Scientist: The target is a rubredoxin-like domain-containing protein from Bacillaceae: MLSYRFRKEYYYCSSCDEQFTTDELDGSVEPEWYCPKCKENLDIFALDKDEKLVVQRKYPEDLVVGDRIYVVGYGYHGIHKLMNKNKIKKGYALSLLEHGRLEVAKDQWLNIHEGTWNPSNTSIDLNI

The starting nanobody, numbered sequentially along its chain, is: QVQLQESGGGLVQPGGSLRLSCAASGRTSRIREMSWFRQAPGKEREFVAVAKWKSGKTFYADSVQGRFTVSRDDAKNTVYLQMNSLKPEDTAVYYCAIAEGYSDDPDYQYWGQGTQVTVSA

A model of the two together, with the target as the first chain:
């Protein structure tokens, strides 16, 4: 599963140094992962089970080689580097390190791994 | 990989000024913030100042507030520490450090070699 939503998500713009709530992001035609002020990608601080991840969300057209794609399945989750992207008739073919070839539709958004975090000791002043 | 090089240290009289530079090279696209630290002989390394990389916000230790100013030149990937009204207690090796990406241990991953600042009559 590529378009995975975490149980708790906190939205932060590093360019504005500002946190946004889901209400502040609501009403967009596109999913809420762009800063409403500067339009840069939001850093999404995620909590799900024991995972504490920071991700950005991108459509396949915005992926670049080296992006670390978060993949979730039954009893599986992994981070796989994008090695190659080719446009195909119905979207894109992605070559993922240690995962293989994956075809995605052009509207299939993905979580791009930007790191981890600790809610008790973060360098970012978040309201959790 | 990011490499850091400090410069601008030296010997200065009390009340004098110096400007330190920290030039970053290599892959700078993931930098979150750049900080200045200092370490006097026999003392623990202490925080001096930080510049948030994208927002440009700055923060200072109480001991240097109002005397030191950090600034950034985006085109040169360089951060400056302007040190005014220097005191003998500012004598230390000054280090720049960069935090890159996000980590559950909020530490700095890249450190410069340091530049000596000596404030003496």
């Amino acid at each position: 599963m590529l378009s995975y939503r975490f149980r708790k998500e906190y939205y932060y713009c590093s360019s504005c140094d500002e946190q946004f709530t889901t209400d502040e992001l609501d009403g967009s035609v596109e999913p809420e992962w762009y800063c409403p002020k500067c339009k840069e990608n939001l850093d999404i601080f995620a909590l799900d089970k024991d995972e504490k991840l920071v991700v950005q969300r991108k459509y396949p057209e915005d992926l670049v080689v080296g992006d670390r794609i978060y993949v979730v399945g039954y009893g599986y989750h992994g981070i796989h580097k994008l090695m190659n992207k080719n446009k195909i008739k119905k979207g894109y073919a992605l070559s993922l390190l240690e995962h293989g070839r994956l075809e995605v539709a052009k509207d299939q958004w993905l979580n791009i791994h930007e790191g981890t975090w600790n809610p008790s000791n973060t360098s970012i002043d978040l309201n959790i | 990989q990011v490499q850091l090089q400090e410069s601008g240290g030296g010997l200065v009289q009390p009340g004098g000024s110096l400007r330190l530079s920290c030039a970053a090279s290599g892959r700078t696209s993931r930098i979150r913030e750049m900080s200045w630290f200092r370490q006097a002989p026999g003392k623990e390394r202490e925080f001096v100042a930080v510049a948030k990389w994208k927002s440009g916000k700055t923060f200072y230790a109480d001991s240097v507030q109002g005397r030191f100013t950090v600034s950034r030149d985006d085109a040169k990937n360089t951060v400056y520490l302007q040190m005014n009204s220097l005191k003998p207690e500012d004598t230390a090796v000054y280090y720049c450090a960069i935090a890159e990406g996000y980590s559950d241990d909020p530490d700095y991953q890249y450190w410069g070699q340091g530049t000596q600042v000596t404030v003496s009559a």

All structures and outcomes here come from computational prediction, not from laboratory measurement.

The first round changes the binder's E to Y at position 33, G to R at position 101 and D to E at position 104. What happens?

Colleague: Predicted affinity increases, making this the best design so far. The starting nanobody has no reliable placement, but this one settles onto the target. In CDR3, E104 lies against target W117 and N118 and makes a backbone hydrogen bond to T116, while R101 rests on target E114 despite the like charge of R68 nearby. In CDR1, Y33 grazes target D125. No single mutation can be credited.

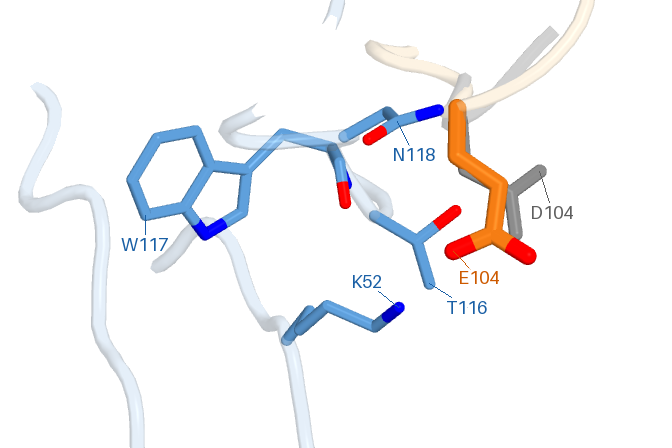
D to E at position 104, with the old side chain gray, the new one orange, and target K52, T116, W117 and N118 blue. Each close-up shows one of several predicted models, with close polar atoms joined by dashes; the description keeps to bonds found in a majority of the models.

Scientist: What about Y to N at position 33 with K to Y at position 57?

Colleague: Predicted affinity decreases sharply, so both are discarded. The binder can no longer be placed with confidence. Its K57, in CDR2, had formed a salt bridge with target D17, which tyrosine cannot reproduce. Losing the ring at position 33 may also matter.

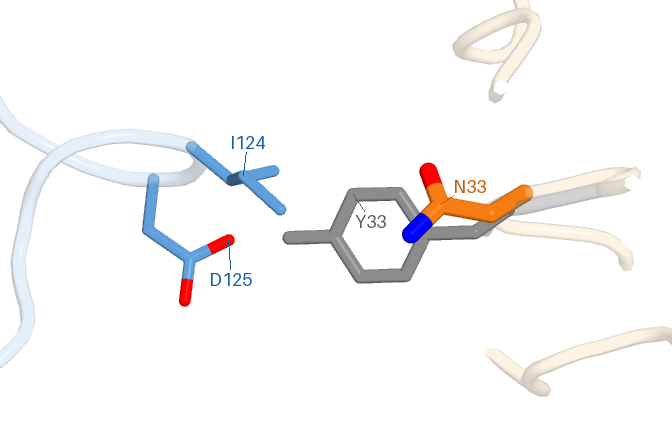
Y to N at position 33, overlaid on the earlier pose near target I124 and D125.

Scientist: And F to D at position 59 with Y to G at position 102?

Colleague: This is predicted to impair binding severely, leaving no dependable pose. Binder F59 had no stable contact, but Y102 lay against target F45 and V54 and hydrogen-bonded to D43, its backbone pairing with E114 and T116. Glycine removes the ring and probably loosens that backbone pairing.

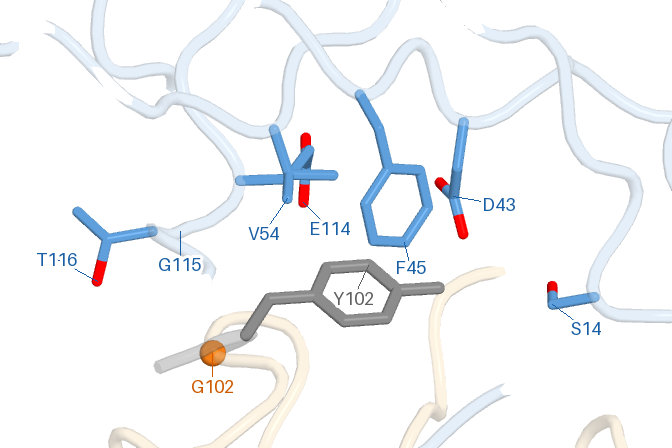
Y to G at position 102, among target D43, F45, V54, E114 and T116.

Scientist: How do R to F at position 32 and S to K at position 55 fare?

Colleague: Predicted affinity drops steeply, and the placement becomes uncertain. Binder R32 had salt bridges to target D43 and E114, while S55 sat lightly beside target S14, S15 and D17. The lost charge pairs or the fit of either new side chain could be responsible.

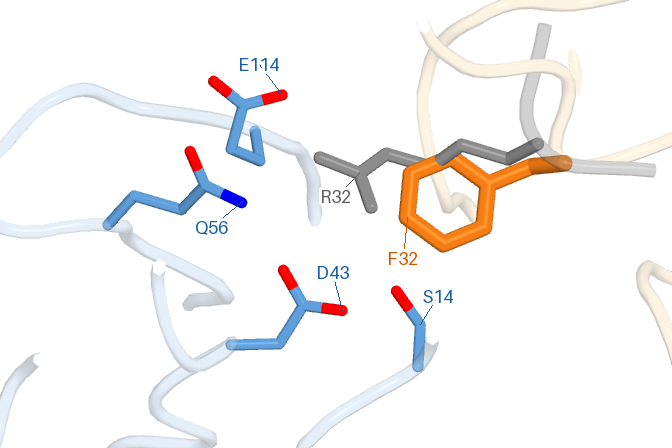
R to F at position 32, near target S14, D43, Q56 and E114.

Scientist: Next is S to T at position 55 with Y to V at position 102.

Colleague: Predicted affinity decreases, though a pose survives. Binder V102 keeps the backbone pairing and the contacts with target F45 and V54, and T55 meets target D17. But valine has no hydroxyl for target D43, and binder S103 loses its backbone bond to target T116, which may explain the decline. Binder K52 also trades target Y12 and D17 for I128. The first round's design stays the best so far.

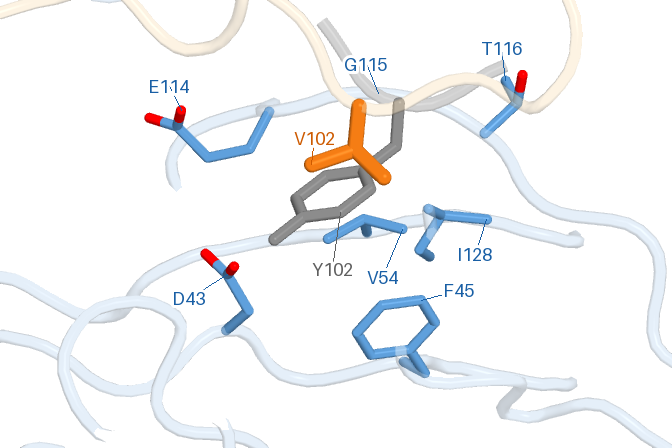
Y to V at position 102, with target D43, F45, V54, T116 and I128.

Scientist: What of Y to F at position 33, K to V at position 54 and Y to G at position 102?

Colleague: Together they are predicted to impair binding greatly, and no convincing complex forms. Binder Y33 and K54 made only glancing contacts, so the loss of Y102 is the likeliest cause.

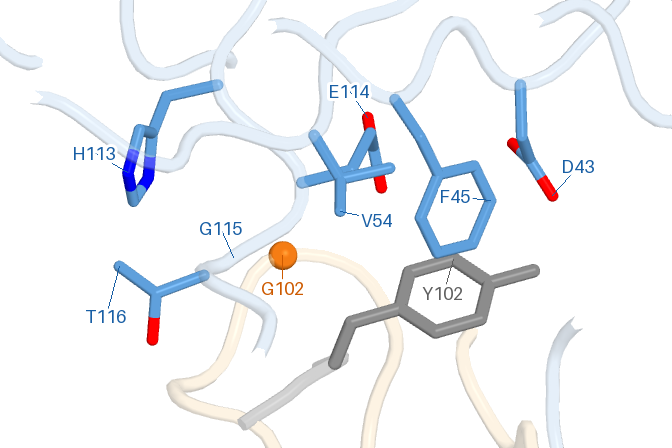
Y to G at position 102, overlaid on the earlier pose beside target D43, F45, V54 and E114.

Scientist: And R to Y at position 30 with Y to K at position 102?

Colleague: Predicted affinity falls a long way, with no trustworthy placement. Binder R30 had only skimmed target V64, G66 and D67. A flexible, charged lysine at position 102 is probably a poor substitute for a ring against the target's hydrophobic F45 and V54.

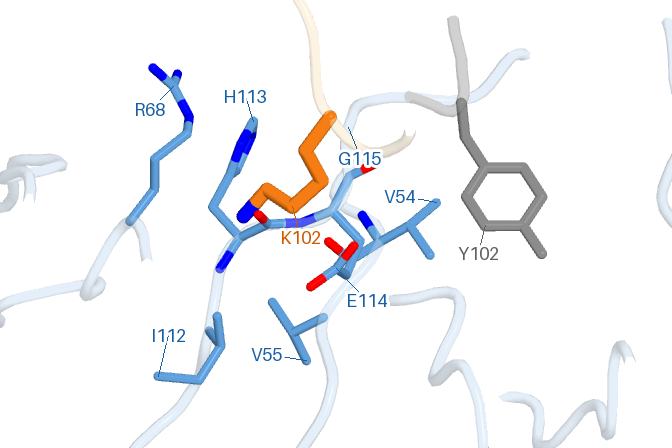
Y to K at position 102, overlaid on the earlier pose near target V54, R68 and E114.

Scientist: What follows from R to K at position 32 and F to V at position 59?

Colleague: They are predicted to improve binding, and both carry forward. Binder K32 keeps the salt bridge to target E114 but gives up the one to D43. Binder V59 and K52 now both lean on target I128, and covering that hydrophobic side chain may outweigh the lost bridge.

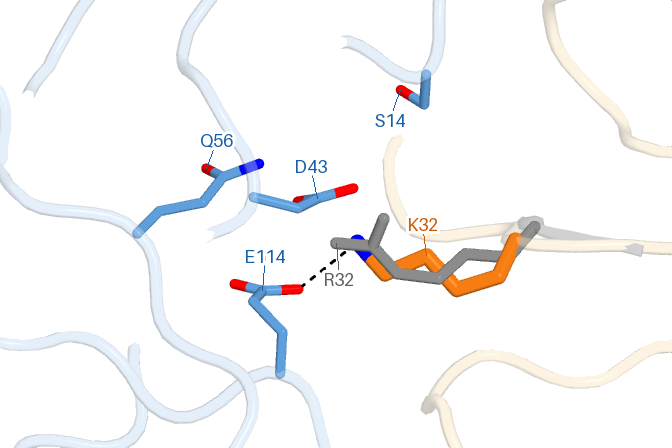
R to K at position 32, beside target S14, D43, Q56 and E114.

Scientist: Then K to L at position 32 with D to S at position 105?

Colleague: Predicted affinity increases, giving a new best design so far. Binder L32 makes no lasting contact, but R30 leaves target D67 to form salt bridges with D43 and E114 and a hydrogen bond with S14. A neighbouring positive charge thus seems to take over the acidic patch. Binder S105 just brushes target N127, and binder K52 lets go of target Y12 and I128.

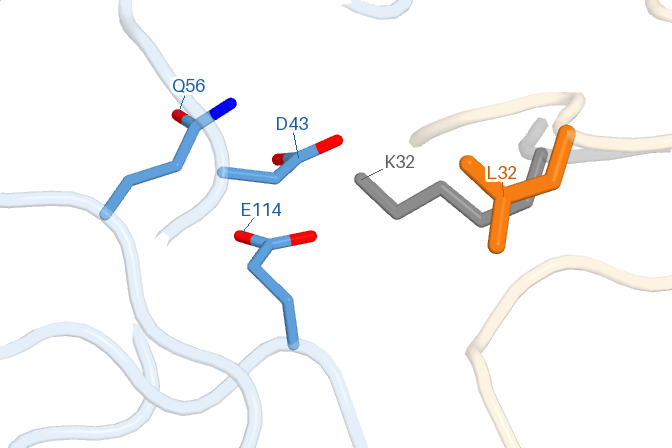
K to L at position 32, near target D43, Q56 and E114.

Scientist: How about R to H at position 101, S to N at position 103 and E to A at position 104?

Colleague: There is a large decrease in predicted affinity, and the pose is unresolved. Binder R101 had rested on target E114, S103 had paired backbones with target T116, and E104 had contacted target W117 and formed a salt bridge with the target's K52. Alanine cannot make that bridge, although any of the three mutations could disturb this stretch.

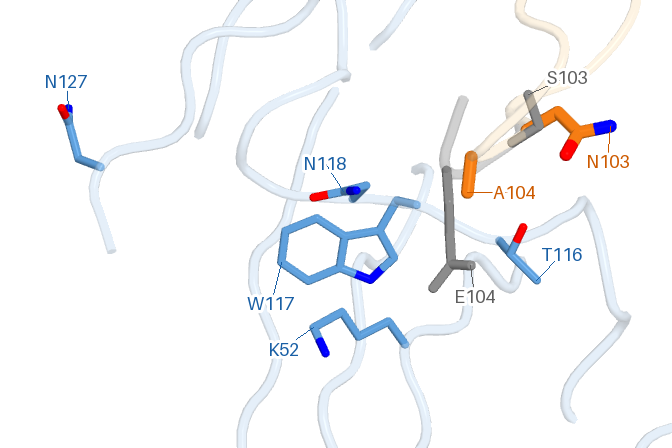
E to A at position 104 and S to N at position 103, with target K52, T116, W117 and N118.

Scientist: And S to T at position 103 with Y to K at position 108?

Colleague: The pair is predicted to impair binding badly, with no settled placement. Binder Y108 had only slight contact with target I128. Branched threonine might strain the backbone pairing with target T116, or lysine might sit poorly by I128, but the contacts don't settle it.

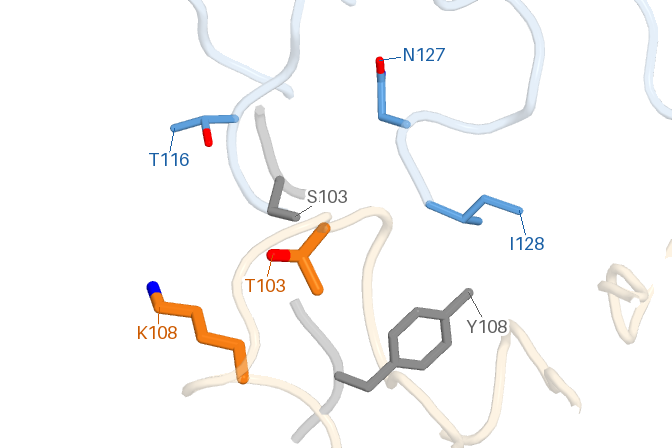
Y to K at position 108 and S to T at position 103, overlaid on the earlier pose near target T116, N127 and I128.

Scientist: What about Y to I at position 102 and S to T at position 105?

Colleague: Predicted affinity decreases greatly, and no reliable pose emerges. Isoleucine is hydrophobic but offers neither tyrosine's flat ring nor its hydrogen bond to target D43. The similar valine did retain a pose in an earlier design, so binder T105 may share the blame.

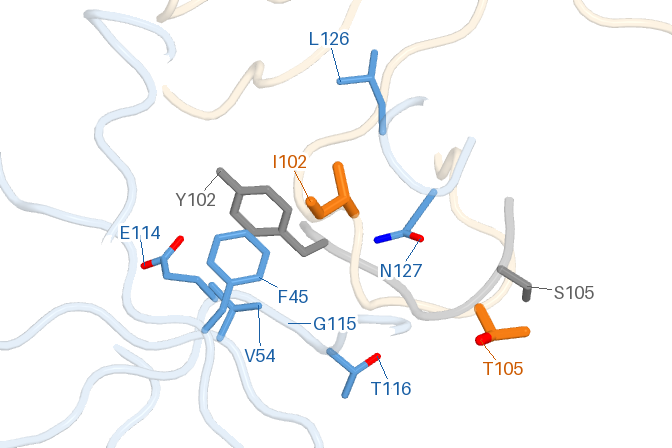
Y to I at position 102 and S to T at position 105, overlaid on the earlier pose by target F45, V54, L126 and N127.

Scientist: Next is Y to F at position 33 with K to T at position 52.

Colleague: This is predicted to improve binding and becomes the best design so far. Binder Y33 had contacted target I128, and F33 covers both L126 and I128. Binder T52 sits lightly by that pair, giving up lysine's salt bridge to target D17. Binder Y102 also gains contact with target L126, S103 a backbone hydrogen bond to N127, and E104 contact with N118. The less polar surface plausibly suits the target's hydrophobic tail.

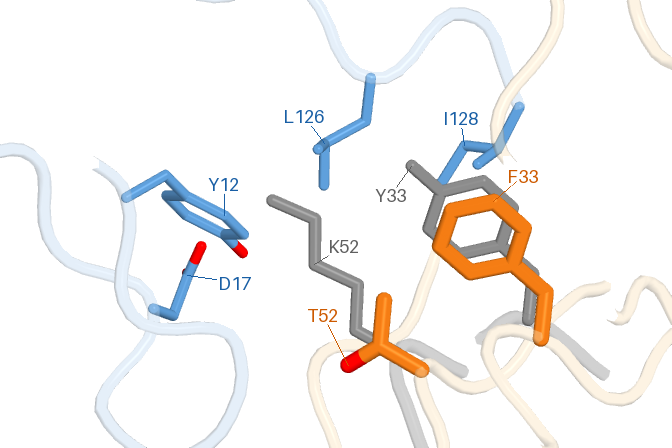
K to T at position 52 and Y to F at position 33, with target Y12, D17, L126 and I128.

Scientist: And F to A at position 33 with S to W at position 105?

Colleague: Predicted affinity falls sharply, and the placement is lost. Alanine is probably too short to cover target L126 and I128, while tryptophan may crowd target N127, which serine only brushed.

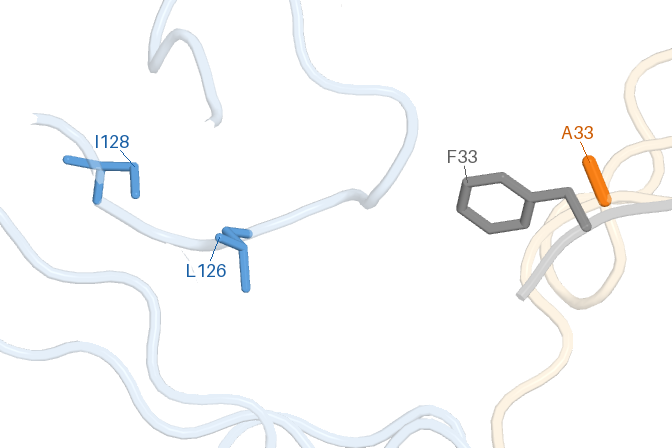
F to A at position 33, beside target L126 and I128.

Scientist: What of T to V at position 52, K to N at position 57 and S to L at position 103?

Colleague: They are predicted to impair binding heavily, and the pose shifts. Binder L103 lacks serine's backbone bonds to target T116 and N127. Binder F33 and V50 lose target I128, F33 and V52 now meet target I124, and K54 loses its salt bridge to target E40. A new hydrogen bond from N57 to target D17 apparently cannot compensate.

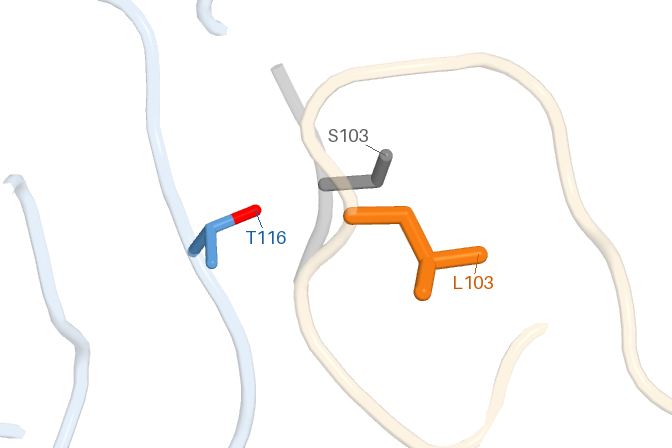
S to L at position 103, next to target T116.

Scientist: How do R to N at position 30, R to G at position 101 and E to D at position 104 fare?

Colleague: Predicted affinity decreases steeply, with no credible pose. Asparagine cannot replace binder R30's salt bridges to target D43 and E114. The other two mutations restore starting residues: glycine may make CDR3 too flexible, and the shorter aspartate may fit less well against target W117 and N118.

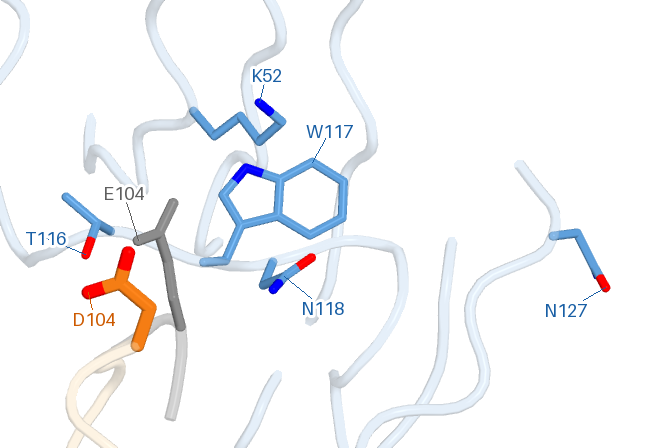
E to D at position 104, near target K52, T116, W117, N118 and N127.

Scientist: Which design is best overall?

Colleague: The one from round thirteen, which is predicted to bind far better than the start, though its modelled interface is only moderately confident. It carries L32, F33, T52, V59, R101, E104 and S105: QVQLQESGGGLVQPGGSLRLSCAASGRTSRILFMSWFRQAPGKEREFVAVATWKSGKTVYADSVQGRFTVSRDDAKNTVYLQMNSLKPEDTAVYYCAIAERYSESPDYQYWGQGTQVTVSA

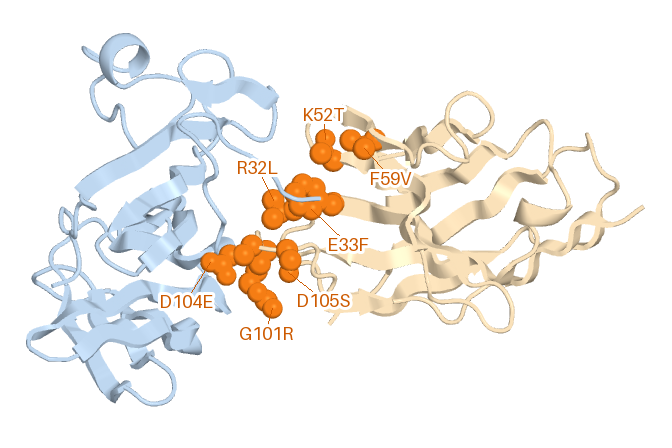
The final complex, with the target pale blue, the binder pale orange and side chains that differ from the start as orange spheres.

Scientist: So what does this target want from a binder?

Colleague: The predictions favor a CDR3 that pairs its backbone with the target strand at E114 and T116. Tyrosine at position 102 supplies a ring for target F45 and V54 and a hydroxyl for D43, supported by binder R101, a small S103 and E104. They also favor an aromatic residue at position 33, helped by V50, against target L126 and I128, and a positive CDR1 residue, here R30, facing target D43 and E114. In CDR2, K54 pairs with target E40, and S55 bonds through its backbone to target S14.

They argue against replacing Y102, enlarging S103 or removing the ring at position 33. Each of those mutations came with others, so these preferences are inferred from recurring patterns.